Ranking minibinder variants against a phage DUF7352 protein

The target, a DUF7352 domain-containing protein from unclassified Caudoviricetes (possibly one domain of it): MSQSVWKYPLLVIDEQVIEVPEGAEPLKVEMQNGELCLWMLVDTDVSFCHKKVLVFGTGHRIEDPLDRSDYVDSFMMHGGALVFHVFVTENH

The starting design, a 63-residue minibinder: MSPEEKEARLAEIAETEASLELFEKLKKEADAMGKPLLSQILHGIPYAKERLKELREELEAAQ

Predicted structure:
């Protein structure tokens, strides 16, 4: 095992797929210099897999059940007037 | 209008202008990928434009 923290730039959309090392652990979500970013603790010695990244605004209806353990973090825009919540789940 | 009220409006204008610039950039990026921008941000664009108009009019009326 060789650990690292990797940054994944994200689009600001409701659903996208990213390619990450198997077992990657989400750490933080934040807007950095106008770019939405996800930081993950990764094992650089393992093969890659795909994960789905989901983004919901506070109060937005979530149509399909989610696993609470897949919650990563929130991020804000417009001085806190907009708050979004990020889940990372299995890409089925 | 008090100096504090004027300063608060100027600060809100600056913040709203910066947010609008970012929202429009994010919309261009999502459009280029053929993906819809998050609806709360997309709907925030016209709201921010109207708010800027209101703030600028209030400052002009106070001169």
């Amino acid at each position: 095992m060789s650990q690292s923290v990797w940054k994944y730039p994200l689009l600001v959309i409701d659903e996208q797929v990213i390619e990450v090392p198997e077992g990657a652990e989400p750490l933080k979500v934040e807007m950095q210099n106008g770019e939405l970013c996800l930081w993950m603790l990764v094992d650089t010695d393992v093969s890659f897999c795909h994960k789905k990244v989901l983004v919901f605004g506070t109060g937005h209806r979530i149509e399909d059940p989610l696993d609470r353990s897949d919650y990563v973090d929130s991020f804000m825009m417009h001085g806190g007037a907009l708050v979004f919540h990020v889940f990372v789940t299995e890409n089925h | 209008m008090s100096p504090e009220e004027k300063e608060a409006r100027l600060a809100e204008i600056a913040e709203t202008e910066a947010s609008l610039e970012l929202f429009e950039k994010l919309k261009k990026e999502a459009d280029a990928m053929g993906k819809p921008l998050l609806s709360q941000i997309l709907h925030g664009i016209p709201y921010a434009k109207e708010r800027l108009k209101e703030l600028r009019e209030e400052l002009e009326a106070a001169q």

The site combined hydrophobic target residues in loops (L11, V12, I13) and strands (M31, M77, L82, F84) with the polar D14, H60 and H78. In the starting design, the binder's first helix laid L22, F23 and L26 against target M77, while binder S19 hydrogen-bonded to target H78. The binder's connecting loop ran along target V12 and I13, and its second helix placed Q40 and I41 on target F84.

All structures and binding outcomes here were computed, and none came from an experiment. Each variant was built on the best design so far, the incumbent, and compared with it. Swaps always refer to the binder.

1. Q40E increased predicted affinity by a large margin. The glutamine, in the second helix, had rested on target F84. Glutamate kept that contact and added a hydrogen bond to target H60. The two side chains are almost the same size, so the gain probably came from chemistry: a carboxylate is a strong acceptor for a histidine's ring NH. This variant became the incumbent.

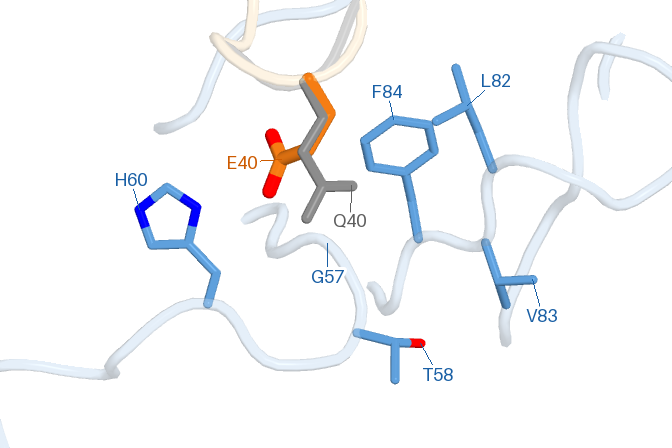
Q40E, with the old side chain in gray, the new one in orange and target residues, including G57, H60 and F84, in blue. In every panel, a dashed line is a polar contact in that particular model; the text follows the consensus of the predictions, so the two can differ.

2. With L26M, predicted affinity decreased. Leucine in the first helix had touched target V12 and M77, and methionine reached both of those plus target M31. The extra contact brought no net benefit, perhaps because a flexible, unbranched chain costs more to hold in place. L26 stayed.

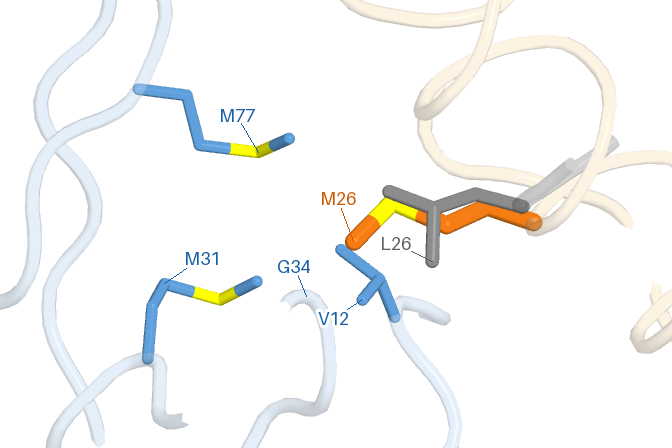
L26M beside target V12, M31, G34 and M77.

3. L22Q+L37A+L38A raised predicted affinity. In the first helix, Q22 held on to target M77 but lost target G34. In the loop, position 37 remained marginal, while A38 gave up the leucine's contacts with target D14, V55 and F84. It still lay against target V12 and I13, with a backbone-to-backbone hydrogen bond to V12. Binder E40 also gained packing on target G57 and a hydrogen bond to its backbone. Smaller loop residues may have let the second helix settle closer, although no single swap could be credited. All three were carried forward.

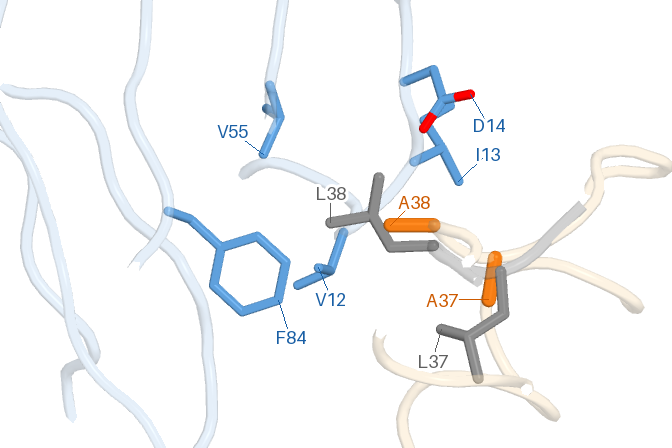
L38A and L37A near target V12, I13, D14, V55 and F84.

4. Predicted affinity fell with S19D+L26I+A38L. D19 kept the hydrogen bond to target H78, and I26 had the same partners as leucine. L38 reached target D14 and F84 but lost target I13 and the backbone bond to V12. Binder E40 also came away from target G57. New contacts, including a salt bridge from binder K35 to target D14, did not compensate. Bulk at position 38 was a plausible cause, but it was not tested alone, and the incumbent stood.

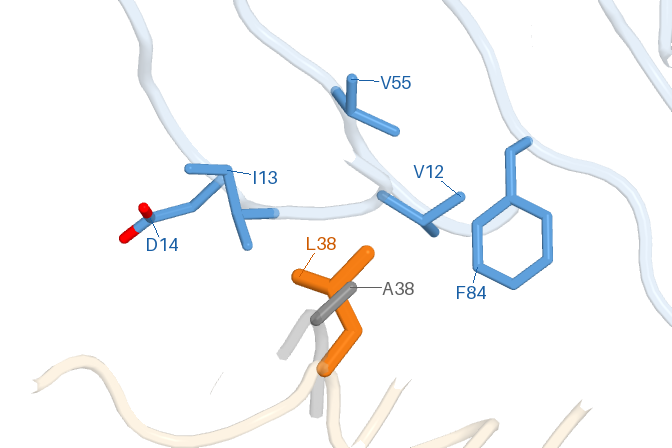
A38L with target V12, I13, D14, V55 and F84.

5. S19N+L26G+E29F caused a large decrease in predicted affinity and was dropped. The variant could not be placed reliably on the target, so only the old contacts offered clues. Glycine removed the side chain that had covered target V12 and M77, and it also tends to destabilize helices. Asparagine may have disturbed the serine's bond to target H78, while binder E29 had only grazed target L11.

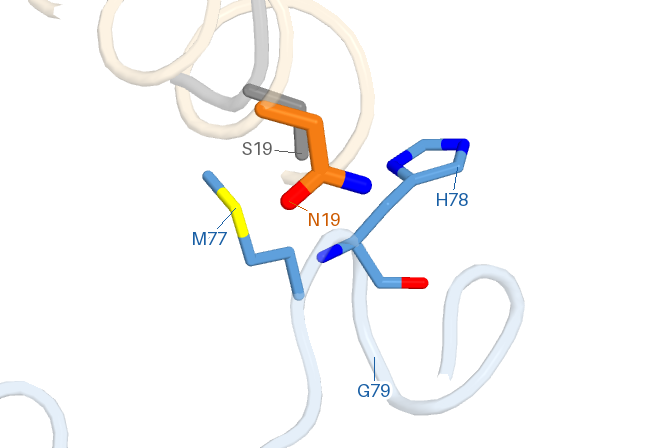
S19N laid onto the earlier design's pose, near target M77, H78 and G79.

6. E40D left predicted affinity about the same. The shorter acid kept the hydrogen bond to target H60 and the contact with target F84, but no longer reached target G57. Elsewhere, binder S39 gained a hydrogen bond to target H60, and binder E15 settled against target H78. This suggested that a carboxylate bonded to H60 mattered more than side-chain length. The incumbent kept E40.

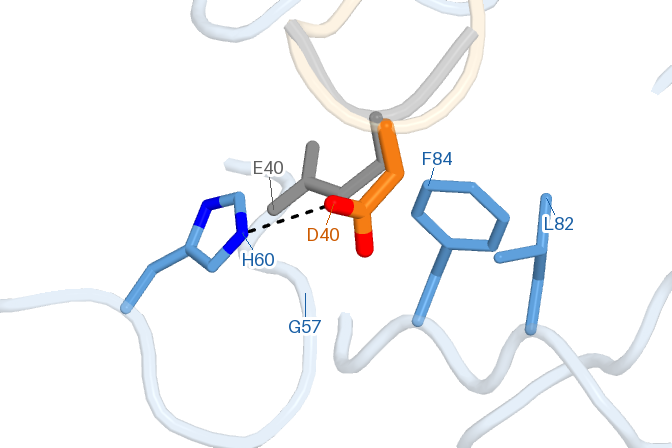
E40D among target G57, H60, L82 and F84.

7. For A38K+E40H, predicted affinity dropped sharply, and neither swap was kept. No dependable binding arrangement emerged. Lysine put a long, charged chain where alanine had fitted against the hydrophobic target V12 and I13, and histidine removed the carboxylate that had bonded to target H60 and G57. Either change could have been responsible.

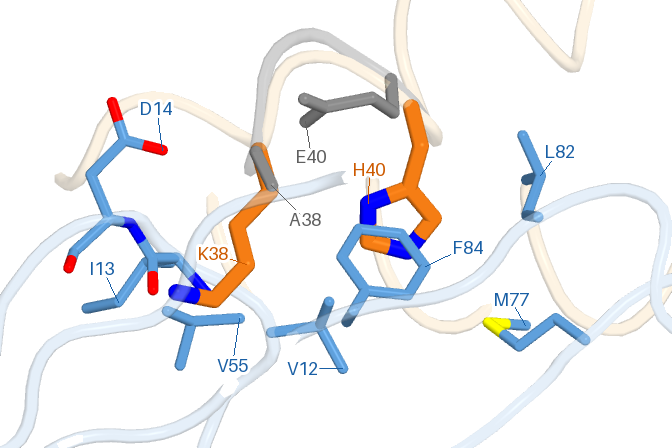
E40H and A38K laid onto the earlier design's pose, with target residues including V12, I13, D14 and F84.

8. F23Y+A38V+S39F also lowered predicted affinity greatly, leaving the binder's placement uncertain and the incumbent unchanged. Every swap added bulk. Tyrosine brought a hydroxyl to a ring that had lain on target M77 and L82, valine added branching beside the backbone bond to target V12, and phenylalanine replaced a serine that had just brushed target D14 and H60. Crowding was a reasonable guess, but its source was unresolved.

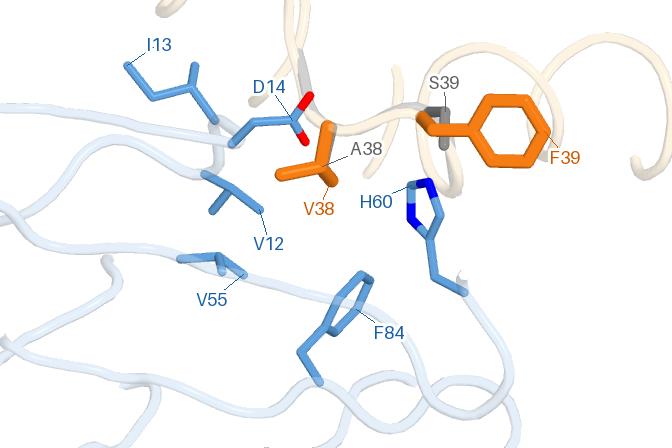
A38V and S39F near target V12, I13, D14, H60 and F84.

9. Q22Y alone produced a large decrease in predicted affinity. Glutamine had leaned on target M77, whereas the tyrosine variant gave no trustworthy model of the complex. Since both leucine and glutamine had been accommodated here, the rigid aromatic ring was probably too big for the space. Q22 remained.

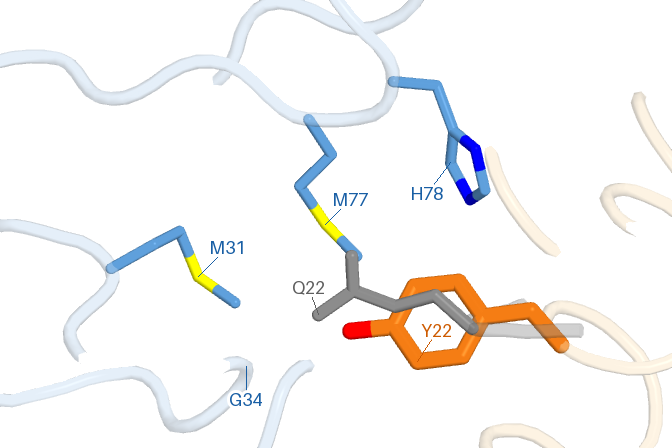
Q22Y beside target M31, G34, M77 and H78.

10. E40R sent predicted affinity far below the incumbent's and was discarded. Arginine still touched target F84 and found a hydrogen bond to the backbone of target T58, but the bonds to target H60 and G57 were gone. Glutamate had sat near the like-charged target D14, so a positive residue might have looked attractive. Apparently, accepting those hydrogen bonds was worth more than relieving the repulsion.

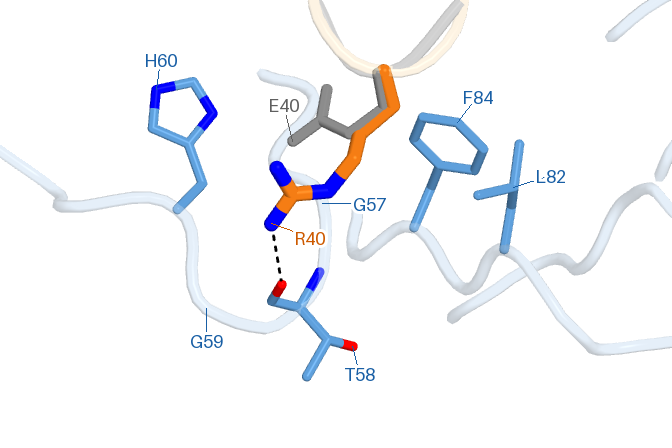
E40R with target residues including G57, T58, H60 and F84.

11. Q22L+E40D+P46G made no appreciable difference to predicted affinity. L22 added target M31 and G34 to the existing M77 contact. D40 again retained target H60 and F84 while losing G57, and binder E15 again met target H78. Position 46, in the second helix, had no consistent contact as either proline or glycine. Broader packing may have been offset by a more flexible helix, but the effects could not be separated. None of the swaps was adopted.

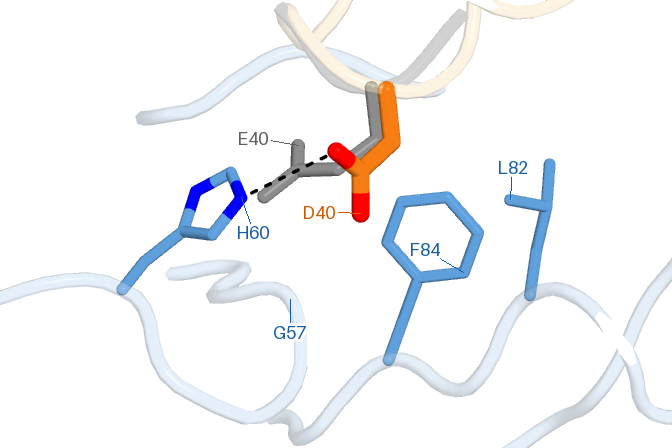
E40D next to target G57, H60, L82 and F84.

12. Predicted affinity decreased with E15L+A37M+I41L, so the incumbent held. Binder L15 made fuller contact with target H78 than glutamate had, M37 stayed at the fringe of target V12 and I13, and L41 met the same target residues as isoleucine: V12, M77 and F84. Binder E40 even gained packing on target H60. The contacts did not explain the loss.

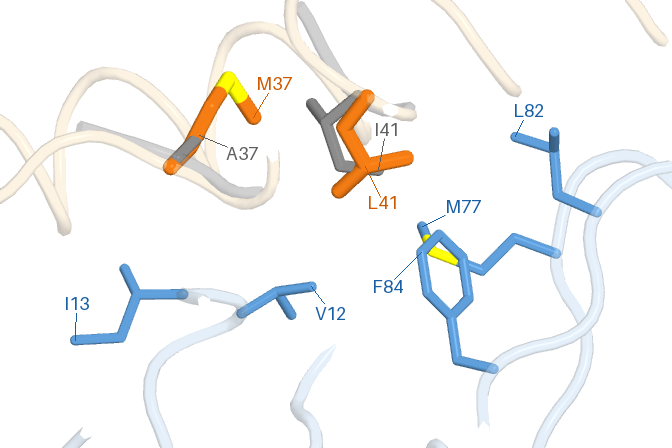
I41L and A37M with target V12, I13, M77, L82 and F84.

13. T16Q reduced predicted affinity. Threonine in the first helix had scarcely reached target H78, and glutamine formed a hydrogen bond to it, so the contacts gave no reason for the decline. Possibly a bond at the rim did not repay the cost of ordering a longer side chain and stripping away its water. T16 was retained.

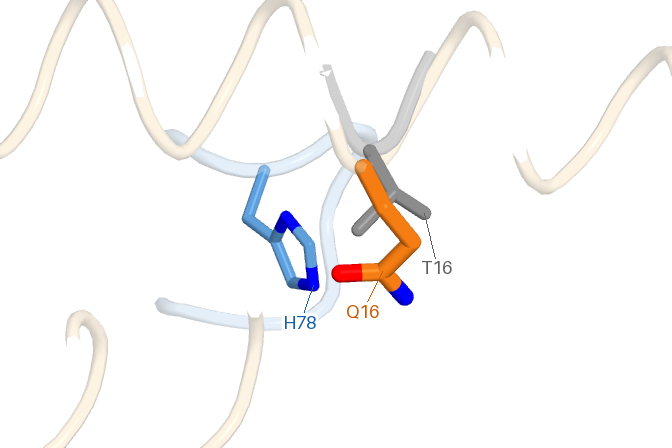
T16Q beside target H78.

14. Q22R+A30K+A37N brought a steep decrease in predicted affinity and was set aside. The model settled on no convincing complex. Q22 had lain on target M77, A30 had skimmed target L11 and I13, and A37 had skimmed target V12 and I13. Each swap thus put a larger charged or polar group beside hydrophobic surface, a likely mismatch, though their individual shares were unknown.

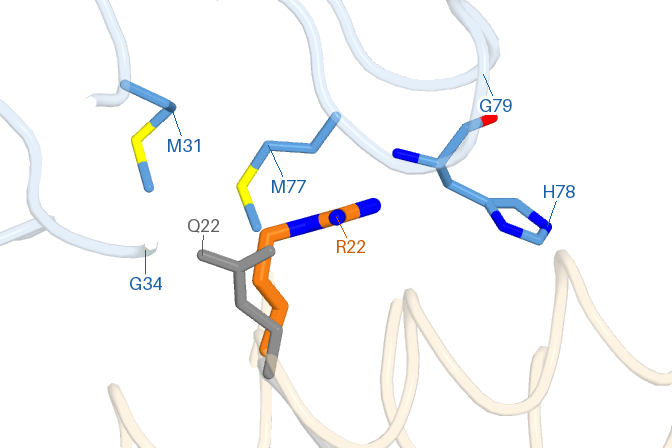
Q22R laid onto the earlier design's pose, near target M31, G34, M77 and H78.

15. With T16N+E40D, predicted affinity was essentially unchanged. N16, like threonine, made only glancing contact with target H78, while binder E15 gained packing there. D40 lost target G57 but kept the bond to target H60 and rested on target L82 and F84. Aspartate again looked like an adequate substitute, without displacing the incumbent.

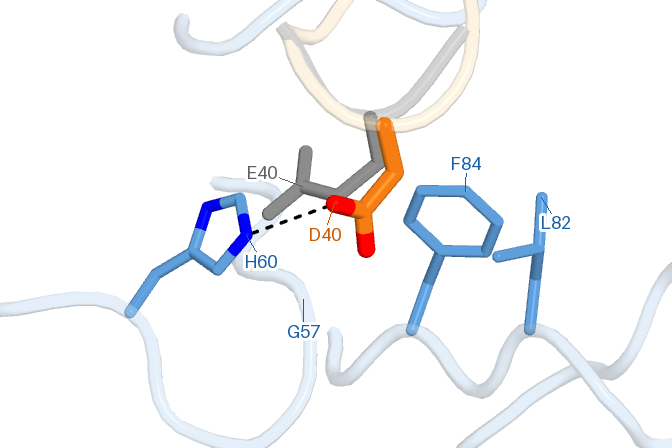
E40D alongside target G57, H60, L82 and F84.

16. T16S+E40R decreased predicted affinity heavily, and no reliable placement was found. Serine was a small change at a position that hardly met target H78. Arginine had already caused a large loss alone in variant 10, so losing the acid that bonded to target H60 was the likelier cause. Neither swap went forward.

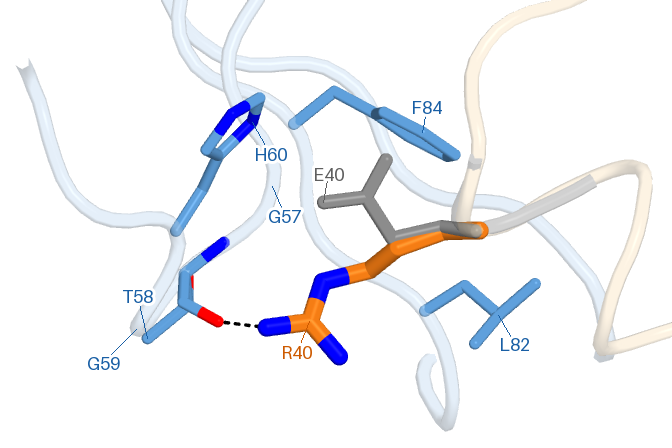
E40R near target G57, T58, H60 and F84.

17. E40Q led to a large decrease in predicted affinity. Glutamine fitted against target G57, H60 and F84 and hydrogen-bonded to the backbone of target T58, but it lacked the glutamate's bonds to H60 and G57. This reversal of variant 1 suggested that filling the space was not enough, even with the smaller loop residues in place. E40 stayed.

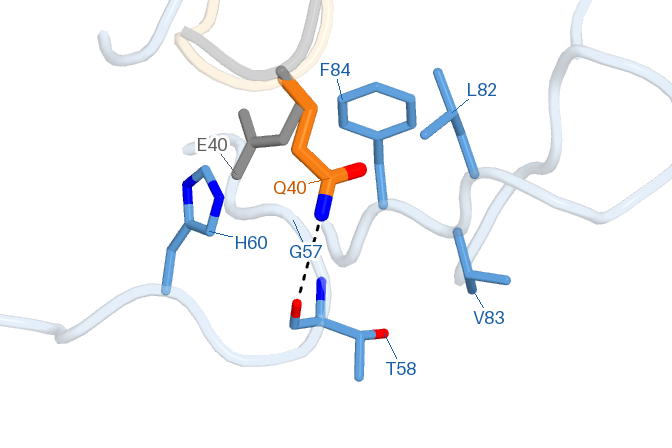
E40Q among target residues including G57, T58, H60 and F84.

18. K6R+Q22L increased predicted affinity. Glutamine had touched only target M77, while leucine also covered target M31 and G34, a good match for a nonpolar side chain. Binder E15 gained packing on target H78. Position 6, in the first helix, had no lasting target contact before or after. L22 was therefore the more likely contributor, although the swap was never tested alone and had brought no net gain alongside other swaps in variant 11. Both swaps entered the incumbent.

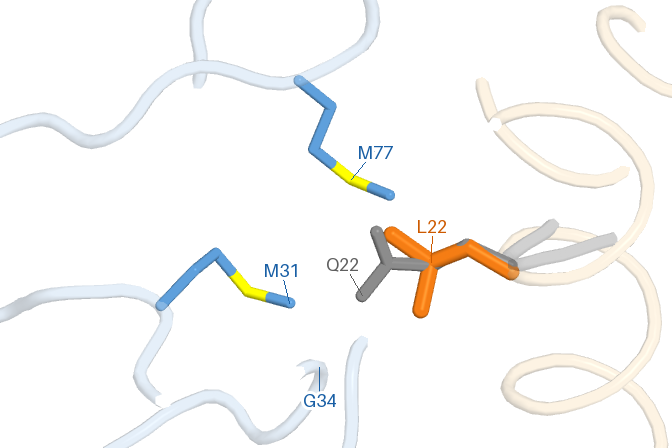
Q22L beside target M31, G34 and M77.

Variant 18 was the best overall, with predicted affinity far above that of the starting design and a confidently modelled interface. It differed from the start by K6R+L37A+L38A+Q40E, since position 22 had returned to leucine.

Its sequence: MSPEEREARLAEIAETEASLELFEKLKKEADAMGKPAASEILHGIPYAKERLKELREELEAAQ

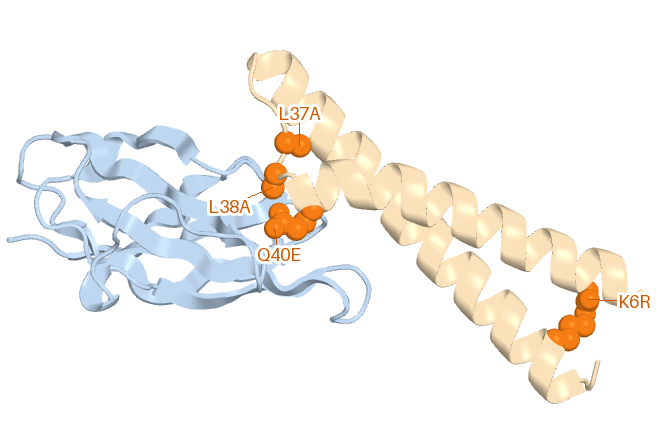
The whole final complex, with the target in pale blue, the binder in pale orange and the side chains that differ from the start as orange spheres.

What the predictions favored most clearly was an acid at binder position 40, hydrogen-bonded to target H60 and resting on target F84. Glutamate also reached the backbone of target G57, but aspartate did about as well. Glutamine and arginine each cost a great deal of predicted affinity.

The predictions also favored a hydrophobic face around target M77, made of binder L22, F23, L26 and I41 and extending to target V12, M31 and L82. In the loop, the preferred designs had alanine at binder positions 37 and 38, with A38 bonded backbone to backbone with target V12, although that evidence came only from combined swaps. Around this core, binder S19 and K25 hydrogen-bonded to target H78 and the backbone of target G34, respectively, while binder M33 and K35 covered target L11 and I13.

The changes to avoid, by these predictions, were losing the acid at binder position 40 and placing tyrosine at 22, methionine at 26 or glutamine at 16. Every combination that enlarged A38 also lowered predicted affinity. Extra contacts alone were a poor guide: the models favored a binder with a well-fitted nonpolar face, small loop residues and a carboxylate within reach of target H60.